Designing an antibody Fv against a lasso peptide biosynthesis B2 protein

The target is a lasso peptide biosynthesis B2 protein from Actinomycetes, or possibly one domain of it. Its site combines hydrophobic strand residues, adjoining loops and an arginine-bearing helix.

Target sequence: MSEPQVMSVDHAAYSVRERVAARCVVRVARILAKRPPRQLRTVVAMLGRGARPATYDEVSRARSAVVNANWLCAGPKGCLPRSIATVLLCRLRGTVPTWCVGVRALPPFGAHAWVAAEGRDVDEPFPPGYHHILISVGPATKERTMP

Starting Fv: VH: QVQLQQSDAELVKPGASVKISCKASGYTSNIFLAHWVKQKPEQGLEWIGYISDSLDEIKYNEKFKGKATLTADKSSSTAYMQLNSLTSEDSAVYFCKMGPAGYWGQGTTLTVSS VL: DIVMTQSQKFMSTSLGNRVSVTCKASQNVGAAVAWFQQKPGQSPKTLIYSASSRVSGVPDRFTGSGSGTDFTLTINNVQSEDLAEYFCQQYLRVPFTFGGGTKLEIK

In silico complex, binder last:
Amino acid sequence: MSEPQVMSVDHAAYSVRERVAARCVVRVARILAKRPPRQLRTVVAMLGRGARPATYDEVSRARSAVVNANWLCAGPKGCLPRSIATVLLCRLRGTVPTWCVGVRALPPFGAHAWVAAEGRDVDEPFPPGYHHILISVGPATKERTMP
Amino acid sequence: QVQLQQSDAELVKPGASVKISCKASGYTSNIFLAHWVKQKPEQGLEWIGYISDSLDEIKYNEKFKGKATLTADKSSSTAYMQLNSLTSEDSAVYFCKMGPAGYWGQGTTLTVSS
Amino acid sequence: DIVMTQSQKFMSTSLGNRVSVTCKASQNVGAAVAWFQQKPGQSPKTLIYSASSRVSGVPDRFTGSGSGTDFTLTINNVQSEDLAEYFCQQYLRVPFTFGGGTKLEIK
Repeated sequence: MSEPQVMSVDHAAYSVRERVAARCVVRVARILAKRPPRQLRTVVAMLGRGARPATYDEVSRARSAVVNANWLCAGPKGCLPRSIATVLLCRLRGTVPTWCVGVRALPPFGAHAWVAAEGRDVDEPFPPGYHHILISVGPATKERTMP
Repeated sequence: QVQLQQSDAELVKPGASVKISCKASGYTSNIFLAHWVKQKPEQGLEWIGYISDSLDEIKYNEKFKGKATLTADKSSSTAYMQLNSLTSEDSAVYFCKMGPAGYWGQGTTLTVSS
Repeated sequence: DIVMTQSQKFMSTSLGNRVSVTCKASQNVGAAVAWFQQKPGQSPKTLIYSASSRVSGVPDRFTGSGSGTDFTLTINNVQSEDLAEYFCQQYLRVPFTFGGGTKLEIK
């Protein structure tokens, strides 16, 4: 189940360098998105080593650049590659967000992937508690990780 | 419409193991997620753990690690909980449920009697 | 572990009244709280999720409110079938702990 992800794209808001980087990370993220959840969890955890926690604004800008670079990342099937690409772009800038995968708290379950920073979901239309988080990988997320 | 049917009540001796099943019917999503909850008479509810076969995730309440083992068969939409090394403290009604806001099974009463 | 505290174990009310069942979390749980109703001899039934979202089929006299650490289930125009025990549960961090329950009696 995809969430509505209609976004306005403003090419003037992003440098050529930023747009190129976003396109590159989207390509990598689309390949990674085909991997099993265990491998994705490991990859994201490895990417976070040595990186400082991203701020909300840093993650929001990276996420917007990803959506701007590839309209499929804004669409119904795009939440997973969008989330991974955002992690990759943040990492290129020395930061890491929290990467989350979850399902709606209310069945029938629809899967969703997103990013968070400073304890807040970044640019998601859903209120806190709408999703049951099953995977959470990021800096200082000890109490958010399920055992 | 969606219904969770649990296996029948069990009466067992201390030291035994039991396996409780929870089958979902009328459920059509490709994601199966089951939580397990313990309720003793005159006591509240304790969350045991969950299993998500679709995401290959199993999480346990630390209190129940070693006591409970969760498995699932997505092809039959059935979750299982095995309880080992049973004692009288394990006598309770055990519920399955689909996620935090989901449907509850009818409960399986387990009685451990010497 | 996040402790969910329902300070009132028993509440008594009359038909048609408004009653509020409270639940306090030991840590901020955002809006990741659900409310359940359990009638004698039955399995629990989910009433509210995400602190304030009513499950389909639940009468609109049940409302949930709160965020962070303080949560309330309000039952307006209490009916005889509302005789039950009510539990809160947080689902933000494992273990997903329940409140101790509040038994509602109707005089």

All structures and binding effects here are computed, not measured. Binder residues are marked HC (heavy chain) or LC (light chain) and numbered sequentially along each; unmarked residues are the target's. Each candidate is made from and compared with the parent, the best design so far.

What is our best estimate for HC L55N + I58V: does it strengthen, weaken or preserve binding? It weakens it greatly, by this estimate. In CDR-H2, HC L55 rests against V101 and L134, while HC I58 makes no lasting contact. The candidate cannot be placed reliably on the target. A polar asparagine may suit this greasy patch poorly, but the edits are not separated.

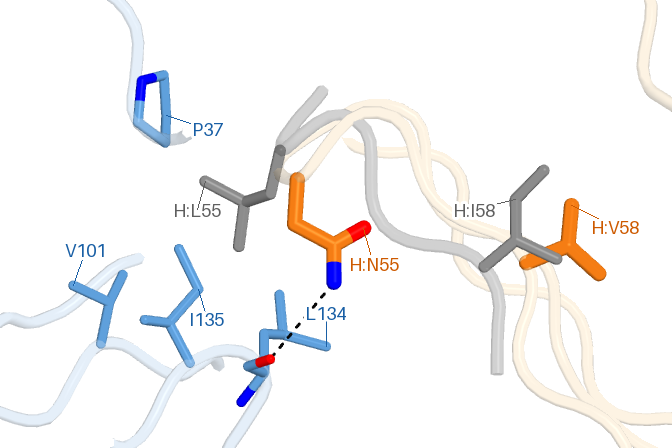
HC L55N + I58V near target V101 and L134, with old side chains gray, new ones orange and target residues blue. The close-ups each come from a single predicted structure, whose polar contacts are dashed; the text goes by what most predictions agree on, which may be fewer bonds.

Is HC E57V a good idea or a bad one? Good: predicted affinity rises. This CDR-H2 glutamate forms a salt bridge with R41 and touches I135. Valine gives up the bridge but meets both L134 and I135, suggesting that nonpolar contact is worth more here than the charge pair. The candidate becomes the parent.

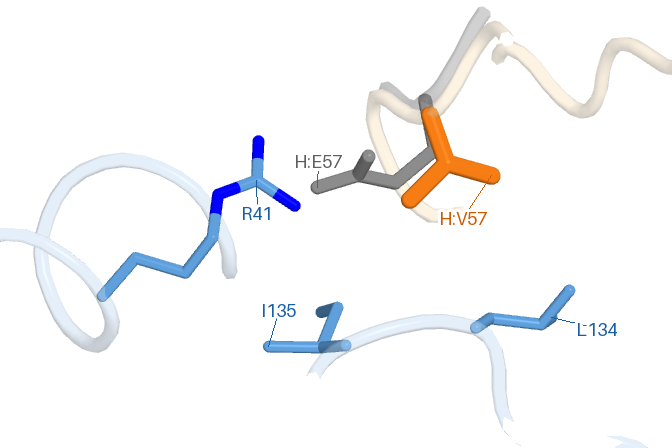
HC E57V with target R41, L134 and I135.

Is HC L55M + G102L a stronger binder than the parent? No, it is predicted to be far weaker. HC L55 now only grazes the site, as does HC G102 in CDR-H3, near A105 and P107. No dependable bound structure emerges. Replacing glycine could strain the loop, though the flexible methionine could also be responsible.

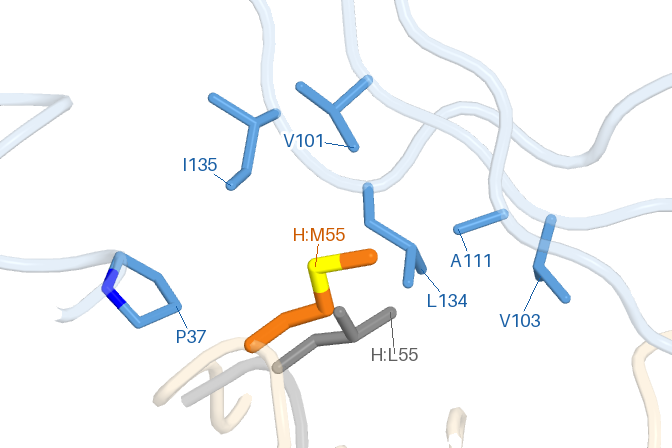
HC L55M with target V101, V103, L134 and I135.

Might HC D56L + V57L be expected to bind more poorly? No, binding should be similar, so the parent stays. HC D56 touches R38 and hydrogen-bonds through its backbone to R41; leucine makes a backbone bond to R38 instead. HC L57 keeps L134 but loses I135. The aspartate's charge appears dispensable.

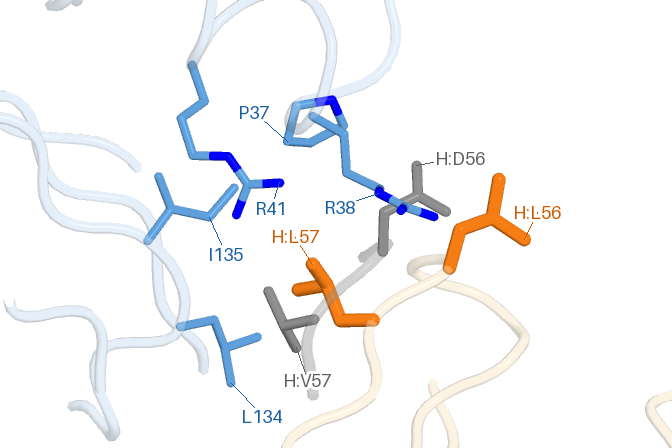
HC D56L + V57L with target R38, R41, L134 and I135.

Does HC L33F + A101L strengthen, weaken or preserve binding? It weakens it sharply, by this estimate. In CDR-H1, phenylalanine trades the F109 contact of HC L33 for V103 and H132, keeping L134, and HC I31 loses F109 too. In CDR-H3, HC L101 still touches A105 but lacks alanine's backbone hydrogen bond to it. Either larger side chain may disturb a close fit.

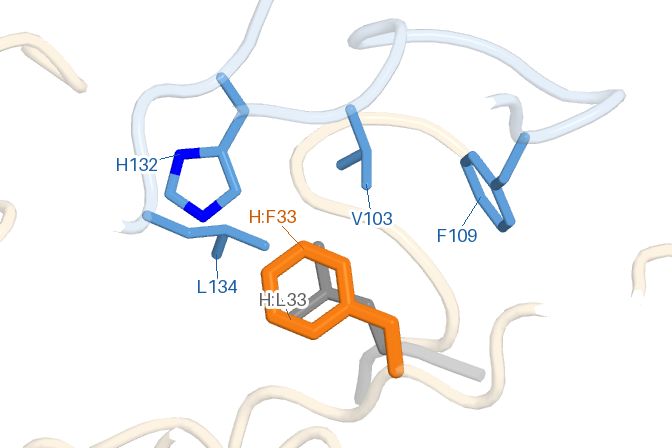
HC L33F with target V103, F109, H132 and L134.

How about HC S52A, good idea or bad? Neither, really; predicted binding holds steady and the parent stays. This CDR-H2 serine has no persistent contact. Alanine reaches L134, as does HC L55, but HC V57 loses it, so contact seems merely redistributed.

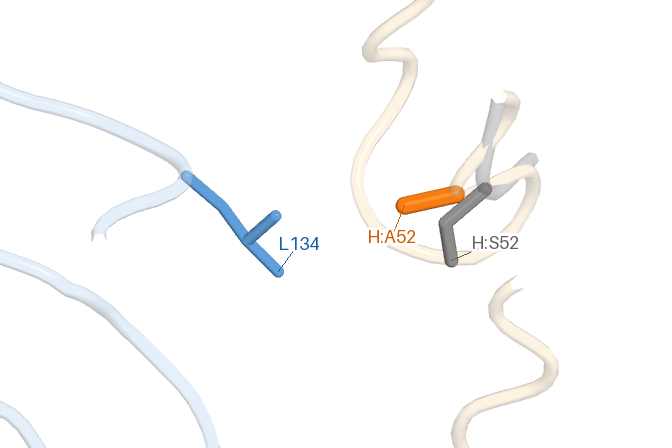
HC S52A with target L134.

Does HC P100M + LC N28D bind more strongly than the parent? No, it is modelled as weaker. Methionine touches A105 and H132 just as the CDR-H3 proline does, and LC position 28 stays off the target. HC Y27 loses contacts, but that also happens in neutral candidates. The contacts leave this unexplained; perhaps proline's rigidity matters.

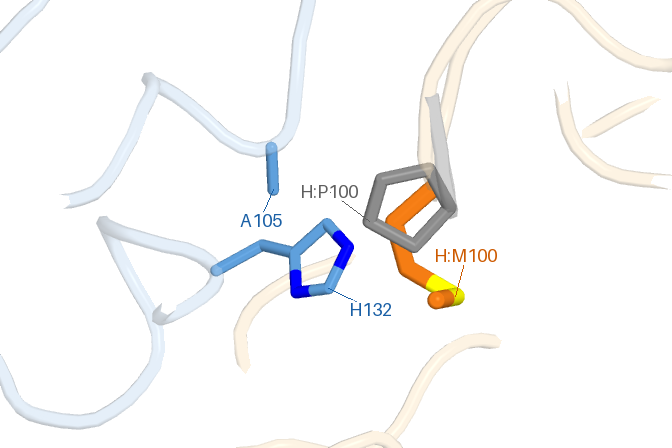
HC P100M with target A105 and H132.

Might LC G30R + A31G be expected to bind more poorly? No, it should bind better. In CDR-L1, LC G30 has no regular partner, whereas arginine forms a salt bridge with D121. Glycine at LC position 31 loosens alanine's contact with P128. The charge pair is a plausible cause, though untested alone. Both edits are carried forward.

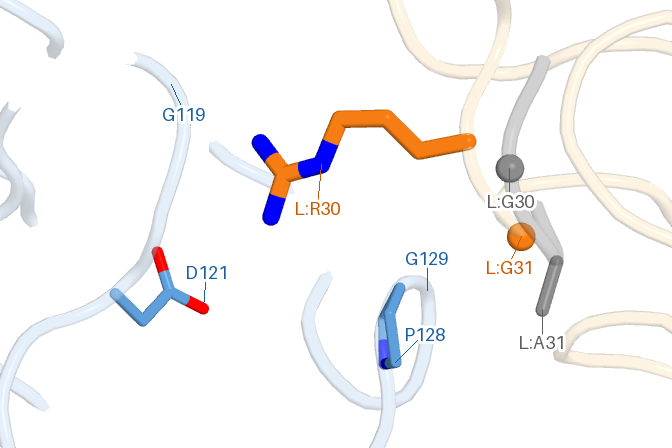
LC G30R + A31G with target D121, P128 and G129.

What do we estimate for HC L55F + LC A32S: stronger, weaker or unchanged? Stronger, by this estimate. HC L55 touches L134, while phenylalanine spans V101, V103 and L134 and makes a backbone hydrogen bond to R41. LC position 32 skims G129 either way, and LC Y49 gains a hydrogen bond to R104. The broad ring probably fills the patch better, though serine may contribute. Both edits join the parent.

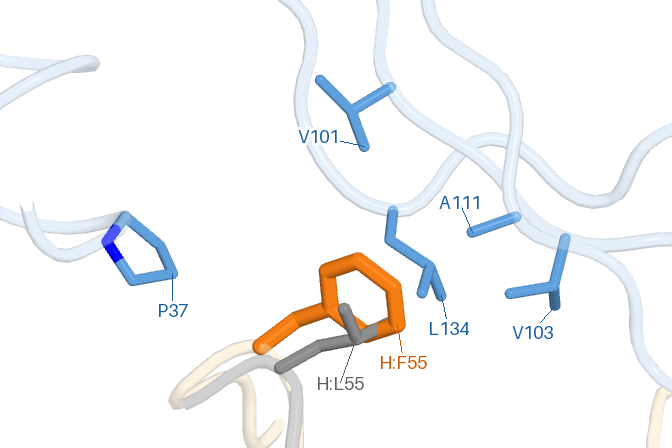
HC L55F with target V101, V103 and L134.

Is LC R93S good or bad for binding? Neither; predicted affinity is about level, and the edit is not kept. The CDR-L3 arginine only brushes T145 and M146, and serine makes no consistent contact, so there is apparently little to lose.

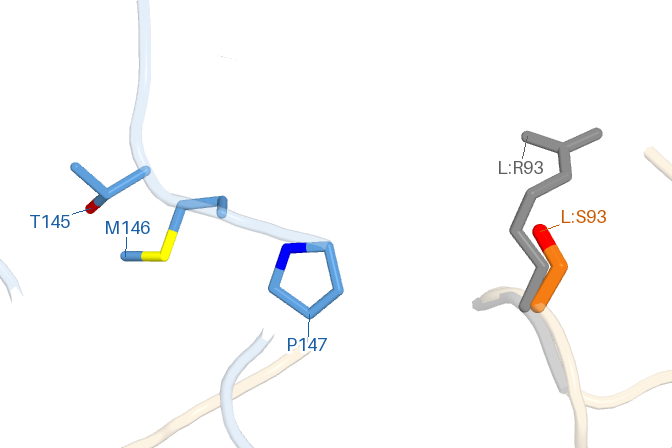
LC R93S with target T145, M146 and P147.

Is LC F96N a stronger binder than the parent? No, it is computed to be equivalent, and the parent stays. The CDR-L3 ring lies against H132; asparagine loses that contact, while HC L33 gains L134. The ring seems expendable, perhaps because heavy-chain residues also surround H132.

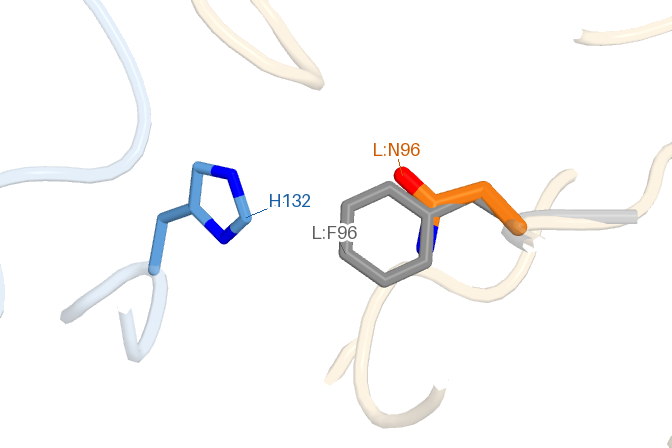
LC F96N with target H132.

Might LC G31R + L92I be expected to bind more poorly? Yes, poorer binding is expected. Arginine meets P128 more fully than glycine does. However, LC L92 in CDR-L3 leans on P147, whereas isoleucine only grazes T145, and LC S50 loses its hydrogen bond to the Y130 backbone. These losses may outweigh the gain, with either edit responsible.

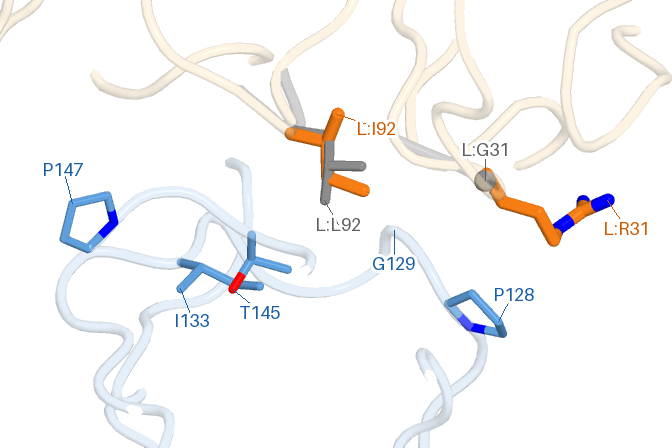
LC G31R + L92I with target P128, G129, T145 and P147.

Does LC S50N strengthen, weaken or preserve binding? It weakens it, by this estimate. The CDR-L2 serine touches G129 and hydrogen-bonds to the backbones of P128 and Y130; asparagine engages only Y130. The bonds from LC Y91 to G129 and LC Y49 to R104 also disappear. A small hydroxyl side chain seems to fit this network better than a longer amide.

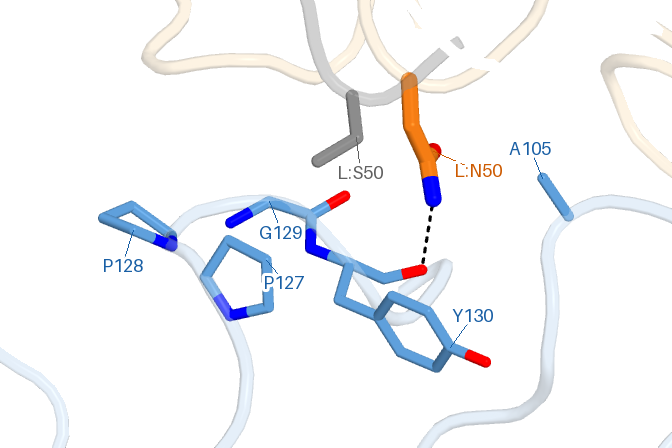
LC S50N with target P128, G129 and Y130.

And LC Y49L + L92V, good idea or bad? Bad; predicted binding drops. The framework tyrosine hydrogen-bonds to R104 and rests against L106, while leucine, with no hydroxyl, touches only A105. LC V92 loses P147, and LC S50 loses its bond to P128. Either edit could account for the decline.

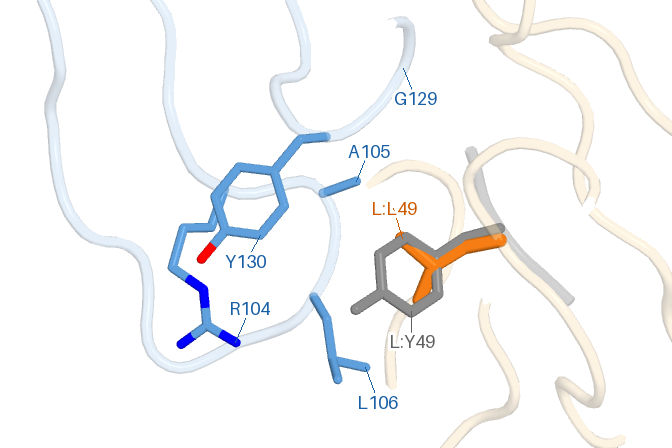
LC Y49L with target R104, A105 and L106.

Is HC D56H + Y103F a stronger binder than the parent? No, the prediction is about equal, so the parent stays. HC D56 only skirts P37, R38 and R41, and histidine skirts R38. At HC position 103, either ring lies against P107, suggesting that the hydroxyl adds little.

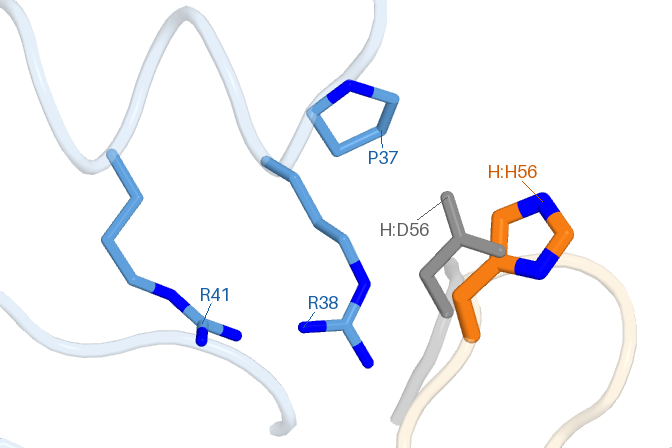
HC D56H with target P37, R38 and R41.

The best design overall carries HC L55F + E57V and LC G30R + A31G + A32S. It is predicted to bind far better than the start, with a confidently modelled interface.

Final Fv: VH: QVQLQQSDAELVKPGASVKISCKASGYTSNIFLAHWVKQKPEQGLEWIGYISDSFDVIKYNEKFKGKATLTADKSSSTAYMQLNSLTSEDSAVYFCKMGPAGYWGQGTTLTVSS VL: DIVMTQSQKFMSTSLGNRVSVTCKASQNVRGSVAWFQQKPGQSPKTLIYSASSRVSGVPDRFTGSGSGTDFTLTINNVQSEDLAEYFCQQYLRVPFTFGGGTKLEIK

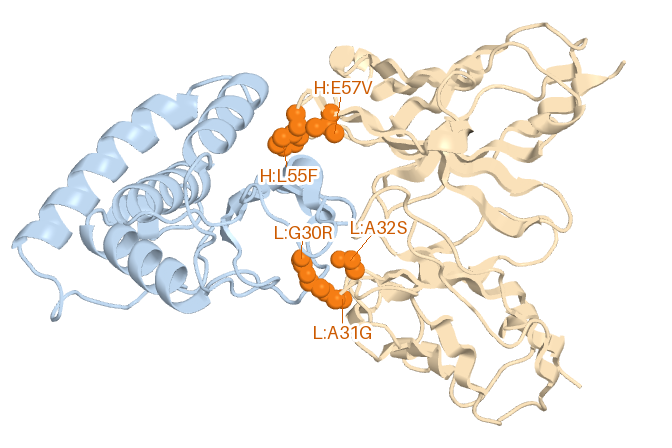
The final complex, target pale blue and binder pale orange, with side chains that differ from the start as orange spheres.

So what does this target want? The predictions favor nonpolar cover for its strands: an aromatic HC F55 over V101, V103 and L134, and valine rather than glutamate at HC position 57. HC Y27, I31, L33 and M98 surround F109; HC H35 and Y50 hold H132; and HC P100 and A101 fit against A105, with a ring at HC position 103 beside P107.

Along the target's loops, they favor hydrogen bonds from the small LC S50 and the tyrosines LC Y49 and Y91, with LC L92 against P147. LC R30 with G31 is also favored, although neither the D121 salt bridge nor the HC V57 contacts persist in the final model.

HC positions 52 and 56 and LC positions 93 and 96 tolerate the replacements tried. The predictions argue against asparagine at LC position 50 and, on evidence from paired edits only, against asparagine or methionine at HC position 55, extra bulk at HC positions 33 and 100 to 102, loss of LC Y49, and beta-branched side chains at LC position 92.